# Shaping a nanobody against a phage XkdN-like protein

Let's begin with a phenylalanine. It sits near the end of a helix in our target, a phage XkdN-like protein, just before a loop of small residues. The rest of the site offers a methionine-rich surface and a helix bearing an arginine.

Here is the target: MTQGFDEELESKEEEDKVVSLEEKKKRRPFAYWEVGGQTYKMKLTTQNICRLEDKFKTSLLNVLFGAGSVPPLSVMLTITQAAMLPYNHKIKYEGVQALFDKYCEEGGTQMTFMTDVFMEIYKVSGFFTEDQAEEMDKRLEEAKDQM

And here is our starting nanobody: EVQLVESGGGVVQPGGSLRLSCAASGFTSDDNPVYWYRQAAGIERELIASIIFMGLIYYVKSVKGRFTISRDNSENTMYLQMNSLRAEDTGLYYCAKSKSALAWLLGLDPEDLGYWGQGTLVTVSS

The two are predicted to dock like this:
């Protein structure tokens, strides 16, 4: 039972079989934000997506990609708050701002927040397939390597 | 109606420089990804430089350090400054533009969903 990498091979074979048989891709269950020595679980519910779209008067995909503009920090933090709420029921917007300040003290930037934290929320909240999320990861890593 | 028009191509000696321009008409000013491709005779068109999501700049290895892509949204124009030109840089140079940053991020580069110019010829020869 413990010979070599058999457990890793079986895990990969099961994943391959599931993809082959059902044509479904695995999705990551949650996004996580590590800041201030804590790990915060995040995922947008359908209800909170709809509430955010009503608040912003546009789709959340348009918030991310519309006109090629980087979303304002206040918009990113509002969406992050909504994603944290199911798992941090008392989190307020000012609390998310304070976490962002701490994130920056720990070496984070608006750029790394966008790529490493904010976009992970989208990847787990039903906006993209697993293959699309993997392509996004590759494209962002290639762009970072050129910086 | 949307249109991209390249200019600035010509004949230049090895080691020389050229600056290509790509004027966009029918577009509103935006930050959607923009690209330069080149095509040598008998070879598939290749991406050589782009300004992409969040203003990040990409260059293929063969031109990095020699070429500089830029854009001037006030003139709705992008540029390719080509320095230290080599014979292998000879080809037809195209500009292209994505309809959205989403298309780039999902690997649906301008070849699938973008707008293209008709090209400008660059010849590097003695």
């Amino acid at each position: 039972m413990t010979q070599g990498f058999d457990e890793e091979l079986e895990s990969k074979e099961e994943e391959d079989k599931v993809v082959s048989l059902e044509e479904k891709k695995k999705r990551r269950p949650f996004a996580y934000w590590e800041v201030g020595g804590q790990t915060y679980k995040m995922k947008l519910t359908t209800q909170n997506i709809c509430r955010l779209e009503d608040k912003f008067k546009t789709s959340l995909l348009n918030v991310l990609f519309g006109a090629g503009s980087v979303p304002p920090l206040s918009v990113m933090l509002t969406i992050t708050q909504a994603a944290m709420l199911p798992y941090n029921h008392k989190i307020k917007y000012e609390g998310v701002q304070a976490l962002f300040d701490k994130y920056c003290e720990e070496g984070g930037t608006q750029m790394t927040f966008m790529t490493d934290v904010f976009m992970e929320i989208y990847k787990v909240s039903g906006f993209f397939t697993e293959d699309q999320a993997e392509e996004m990861d590759k494209r962002l890593e290639e762009a970072k390597d050129q910086m | 109606e949307v249109q991209l028009v390249e200019s600035g191509g010509g004949v230049v000696q090895p080691g020389g420089s050229l600056r290509l321009s790509c004027a966009a008409s029918g577009f509103t000013s935006d930050d959607n990804p923009v690209y330069w491709y080149r095509q040598a005779a008998g070879i598939e068109r290749e991406l050589i430089a782009s300004i992409i999501f969040m203003g990040l700049i990409y260059y293929v290895k063969s031109v990095k350090g020699r070429f500089t892509i830029s854009r001037d949204n006030s003139e709705n124009t992008m540029y390719l400054q080509m320095n230290s030109l080599r014979a292998e840089d000879t080809g037809l140079y195209y500009c292209a533009k994505s309809k959205s940053a989403l298309a780039w991020l999902l690997g649906l580069d301008p070849e699938d969903l973008g707008y293209w110019g008709q090209g400008t010829l660059v010849t590097v020869s003695s």

Every structure and outcome here comes from computation, not from an assay. Residues are numbered sequentially along each chain, without an antibody scheme.

That phenylalanine is target Phe65. The binder initially meets it with Phe53 from CDR2 and with Leu102 and Leu105 from CDR3, while binder Trp104 and Asp109 engage target Arg139. Each design is built on, and compared with, the best so far, which we call the baseline.

## 1. Met54Ile/Leu102Gln

With Met54Ile/Leu102Gln, the prediction is about level. In CDR2, isoleucine keeps methionine's contacts with target Met111 and Met114 but loses Val70. In CDR3, the polar glutamine stays against target Phe65 but lets go of Phe128. These losses seem tolerable, and the baseline stands.

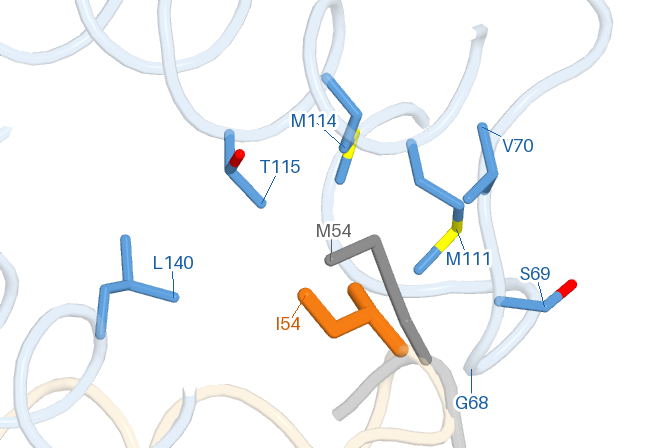
Met54Ile near target Val70, Met111 and Met114, with the old side chain gray, the new one orange and target residues blue. Dashes in these pictures mark polar contacts in a single prediction; the description keeps to bonds found in a majority of the models.

## 2. Ala101Val

Ala101Val, in CDR3, leaves the modelled interaction essentially unchanged. Alanine only grazes target Phe65, whereas the larger valine rests against it. Meanwhile binder Phe53 loses that same ring, so gain and loss may cancel. We keep alanine.

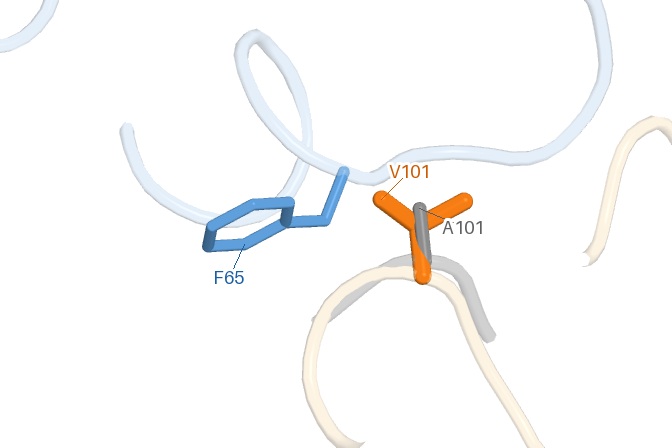
Ala101Val beside target Phe65.

## 3. Met54Phe/Trp104Tyr

Met54Phe/Trp104Tyr is predicted to bind about as well as the baseline. Phenylalanine covers target Val70, Met111 and Met114, as methionine does. Tyrosine still leans on target Arg139, but the hydrogen bond from the binder's backbone is gone, and the nanobody shifts. We stay with the starting sequence.

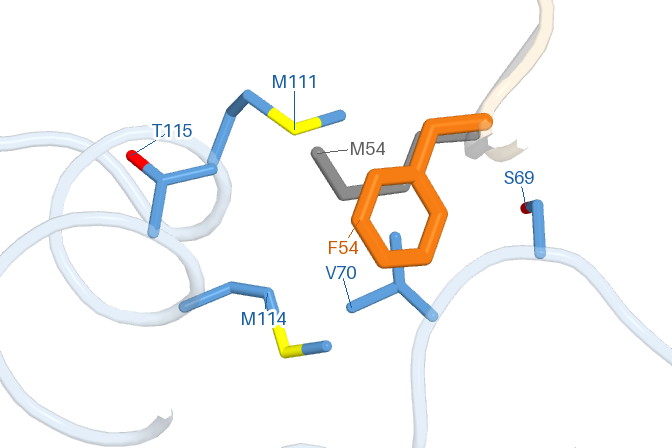
Met54Phe among target Val70, Met111 and Met114.

## 4. Asp31Ile/Leu106Asn

Asp31Ile/Leu106Asn comes out roughly even in the prediction. In the baseline, CDR1's Asp31 touches target Gly68, and CDR3's Leu106 lies against target Gln132 and Met136. The variant cannot be placed reliably, so contacts don't explain the tie. Neither substitution is kept.

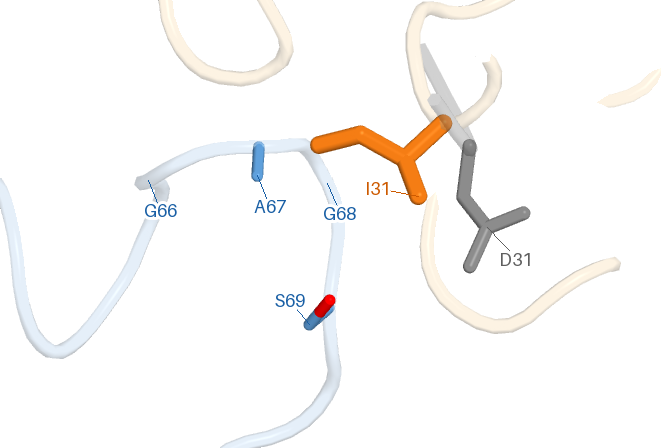
Asp31Ile, laid onto the baseline's pose, near target Gly68 and Ser69.

## 5. Asn32His/Leu105Glu

With Asn32His/Leu105Glu, the modelled interaction gets weaker. Asn32, in CDR1, merely brushes target Gly68, but Leu105 nestles among target Phe65, Met136 and Leu140. A carboxylate is plausibly costly in such oily surroundings, though the new pose is uncertain and histidine may contribute. The baseline stays.

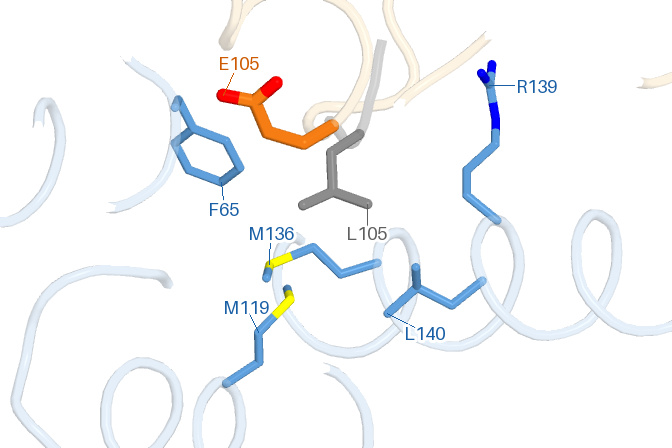
Leu105Glu, laid onto the baseline's pose, among target Phe65, Met136 and Leu140.

## 6. Met54Phe

Met54Phe alone is predicted to bind better, and becomes our baseline. The ring retains target Val70, Met111 and Met114 and adds Gln110, its broad face probably suiting the pliable methionines. The nanobody also resettles: its Asp31 gains a backbone-to-backbone hydrogen bond with target Gly68, while its Phe53 leaves target Phe65.

Now recall design 3, which differs from this one only by Trp104Tyr. There, the tyrosine apparently cancels the benefit.

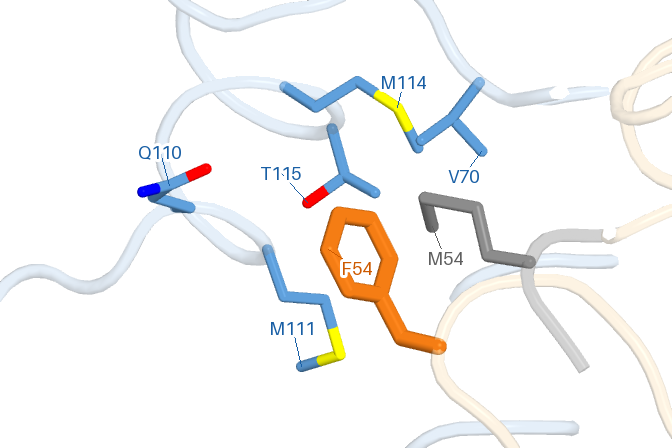
Met54Phe with target Val70, Gln110, Met111 and Met114.

## 7. Leu105Phe/Gly107Tyr

Leu105Phe/Gly107Tyr comes out behind in the prediction, and we set it aside. Binder Leu105 now sits against target Met119, Met136 and Leu140, while Gly107 skims target Arg139. Added rings may crowd this stretch of CDR3, or the loop may need glycine's flexibility. Without a dependable pose, we can't tell.

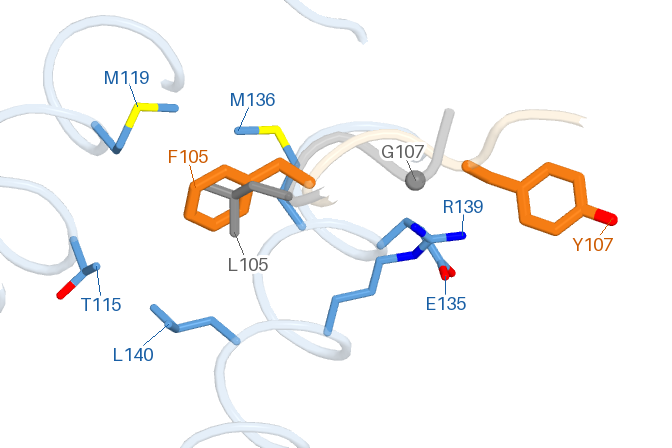
Leu105Phe/Gly107Tyr near target Met119, Met136, Arg139 and Leu140.

## 8. Tyr59Thr/Trp104Tyr

Tyr59Thr/Trp104Tyr is predicted to bind worse, so the baseline holds. The backbone of Tyr59, in CDR2, hydrogen-bonds to target Gln146. Trp104 bonds likewise to target Arg139 and lies across it and Ala143. The new contacts are unresolved, but a penalty for the smaller ring fits designs 3 and 6. Threonine's share is unknown.

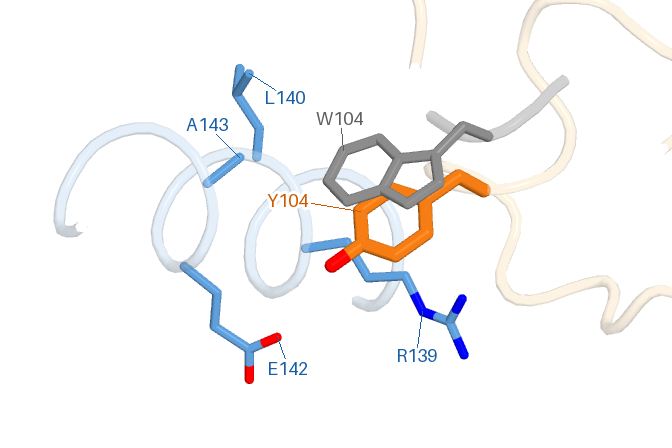
Trp104Tyr beside target Arg139 and Ala143.

## 9. Lys99Asp/Trp104Gln

The modelled interaction gets much weaker with Lys99Asp/Trp104Gln, and we drop the pair. Lys99, in CDR3, hardly reaches target Phe65 and Ala67, whereas Trp104 spreads over target Arg139 and Ala143. Glutamine offers no aromatic face, making it the likelier cause, although we have neither a trustworthy pose nor a separate test.

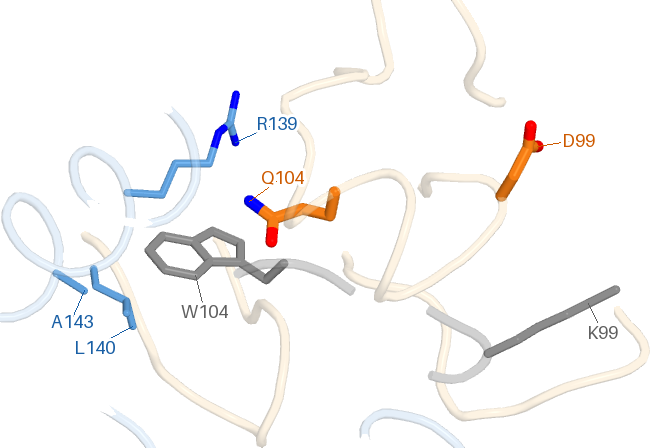
The Lys99Asp/Trp104Gln design around target Arg139, Leu140 and Ala143.

## 10. Asp31Tyr/Asn32His

Asp31Tyr/Asn32His, in CDR1, falls behind in the prediction. Baseline Asp31 touches target Ser69 and hydrogen-bonds to the backbone at Gly68 and Val70, while binder Asn32 only skirts that loop. A bulky tyrosine could disturb this close polar fit, but the variant's placement is unclear and histidine may also matter. We keep neither.

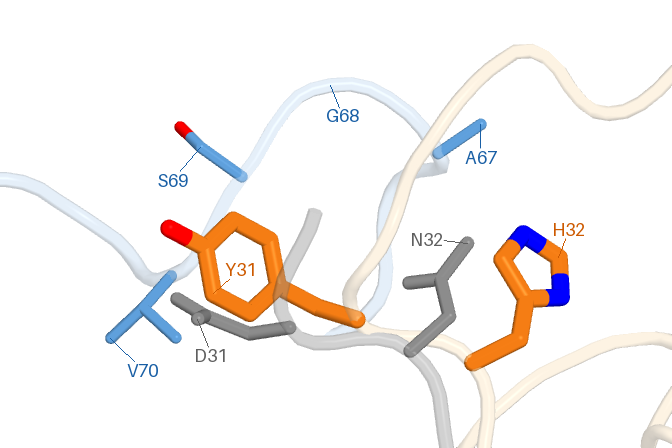
Asp31Tyr/Asn32His along target Ala67, Gly68, Ser69 and Val70.

## 11. Ser100Lys/Leu102Lys

Ser100Lys/Leu102Lys is predicted to bind far worse and is discarded. In CDR3, Ser100 touches target Phe65 and hydrogen-bonds to its backbone, and Leu102 tucks against target Leu64 and Met114. No convincing pose emerges for the lysines. Burying a charge in the leucine's nonpolar spot is a reasonable suspect, though not an isolated one.

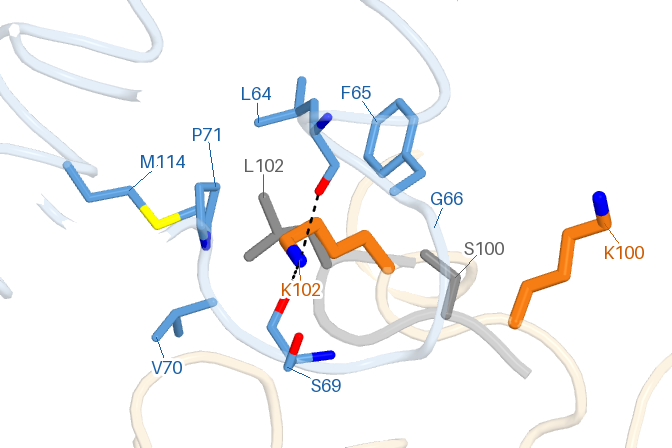
Ser100Lys/Leu102Lys near target Leu64, Phe65 and Met114.

## 12. Trp104Val

Trp104Val lands far behind in the prediction, so tryptophan stays. Here the loss belongs to a single substitution. Valine's position is uncertain, but such a short, branched side chain presumably cannot span target Arg139 and Ala143 as the indole ring does.

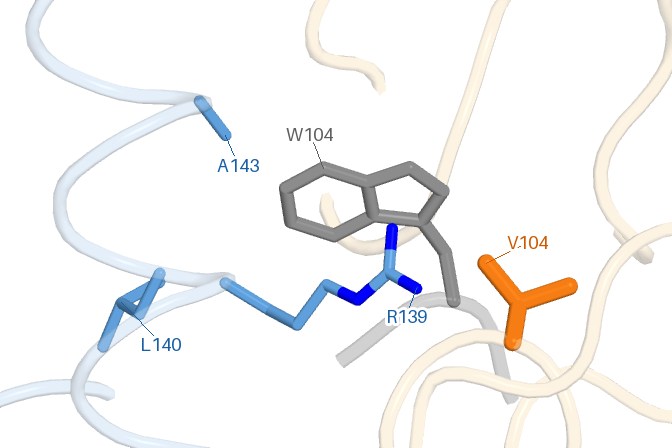
Trp104Val facing target Arg139, Leu140 and Ala143.

## 13. Lys99Asp/Ser100Arg

With Lys99Asp/Ser100Arg, the modelled interaction gets stronger, and we carry both forward. Where lysine makes only glancing contact, Asp99 forms a backbone-to-backbone hydrogen bond with target Gly68. Arg100 preserves serine's bond to the backbone of target Phe65. Binder Ala101 also bonds to Gly68, as binder Asp31 gives up its bond there.

CDR3 seems to take over the grip on this loop, though we can't credit either substitution alone. Lys99Asp also appears in design 9, which points further toward Trp104Gln as the problem there.

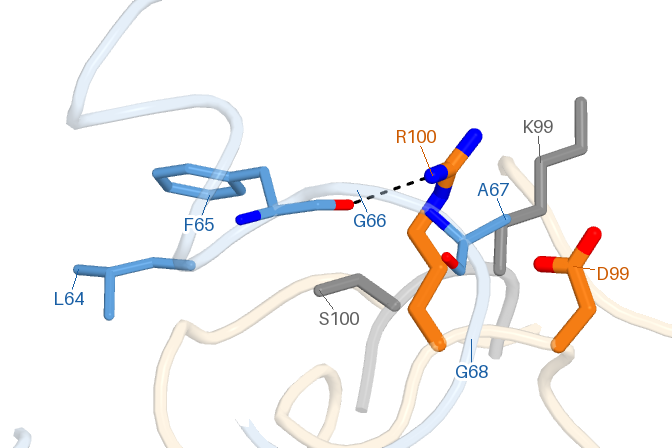
Lys99Asp/Ser100Arg beside target Phe65, Gly66, Ala67 and Gly68.

## 14. Asp99His/Trp104Glu

Asp99His/Trp104Glu is predicted to bind much worse, leaving the baseline in place. It replaces the residues whose backbones bond to target Gly68 and Arg139, and yields no reliable pose. You might expect glutamate to pair with that arginine, but charge appears a poor replacement for tryptophan's surface. Histidine may add to the loss.

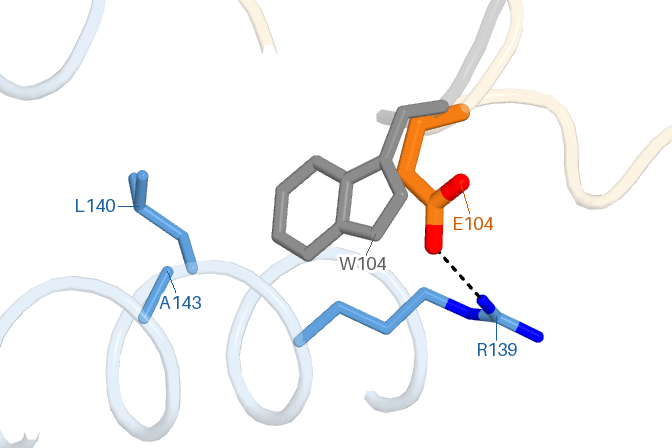
Trp104Glu next to target Arg139, Leu140 and Ala143.

## 15. Leu106Ile/Leu108Val

Leu106Ile/Leu108Val weakens the modelled interaction, so both CDR3 leucines remain. Leu106 reaches target Leu64, Phe65 and Phe128, while isoleucine keeps only Phe65. Leu108 also meets target Phe65, but valine finds no lasting contact, and binder Leu105 loses target Met136. Reach and branching seem to matter even among hydrophobic residues.

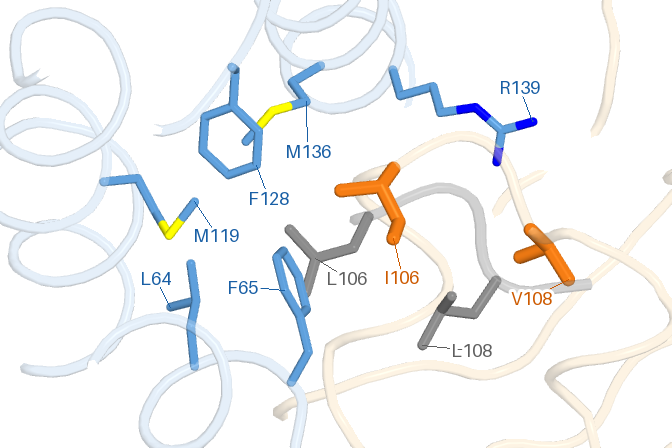
Leu106Ile/Leu108Val near target Leu64, Phe65, Phe128 and Met136.

## 16. Asn32Gln/Ala103Ile

Asn32Gln/Ala103Ile comes out ahead in the prediction, and both join the baseline. The longer glutamine settles against target Gly68, which asparagine only brushes. In CDR3, Ile103 just reaches target Phe65, where alanine has no steady contact.

Elsewhere, binder Phe53 trades target Thr115 for Val70 and Leu140, and binder Ala101 gains a backbone bond with target Ala67. Binder Asp99 and Arg100 lose their hydrogen bonds to the target's backbone. The benefit may lie in this rearrangement, and we can't assign it to either substitution.

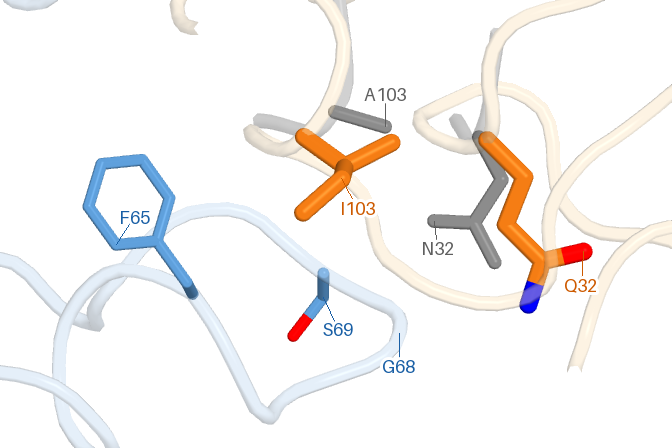
Asn32Gln/Ala103Ile with target Phe65, Gly68 and Ser69.

## What this target wants

Our best design carries Asn32Gln/Met54Phe/Lys99Asp/Ser100Arg/Ala103Ile. It is predicted to bind far better than the start, with moderate confidence in the modelled interface.

Here is its sequence: EVQLVESGGGVVQPGGSLRLSCAASGFTSDDQPVYWYRQAAGIERELIASIIFFGLIYYVKSVKGRFTISRDNSENTMYLQMNSLRAEDTGLYYCAKSDRALIWLLGLDPEDLGYWGQGTLVTVSS

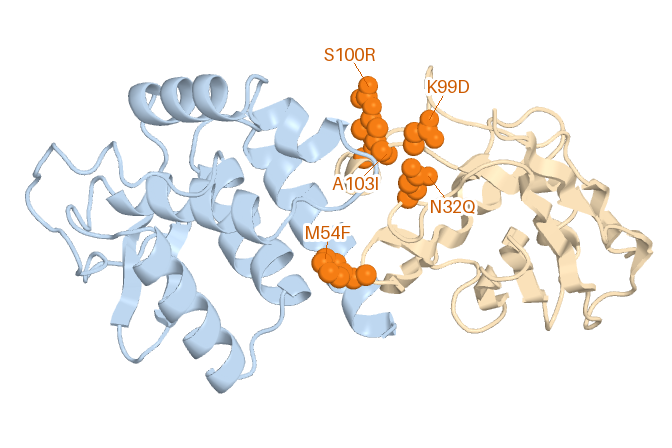
The whole final complex, with the target pale blue, the binder pale orange and side chains that differ from the start as orange spheres.

The predictions most clearly favor aromatic side chains at binder positions 54 and 104: phenylalanine against target Met111 and Met114, and tryptophan across target Arg139 and Ala143. They also favor keeping leucines at binder positions 102, 105, 106 and 108, around the target's nonpolar surface. Along the target's stretch from Phe65 to Val70, they favor binder Asp31, Gln32 and the Asp99/Arg100 pair, with hydrogen bonds to the target's backbone from Asp31 and Ala101. The evidence for these leucines and polar residues comes from paired substitutions, so hold it more loosely.

What the predictions discourage is replacing the binder's Trp104 and, more tentatively, putting charge at 102 or 105, adding bulk at 105 and 107, or exchanging the leucines at 106 and 108 for beta-branched residues.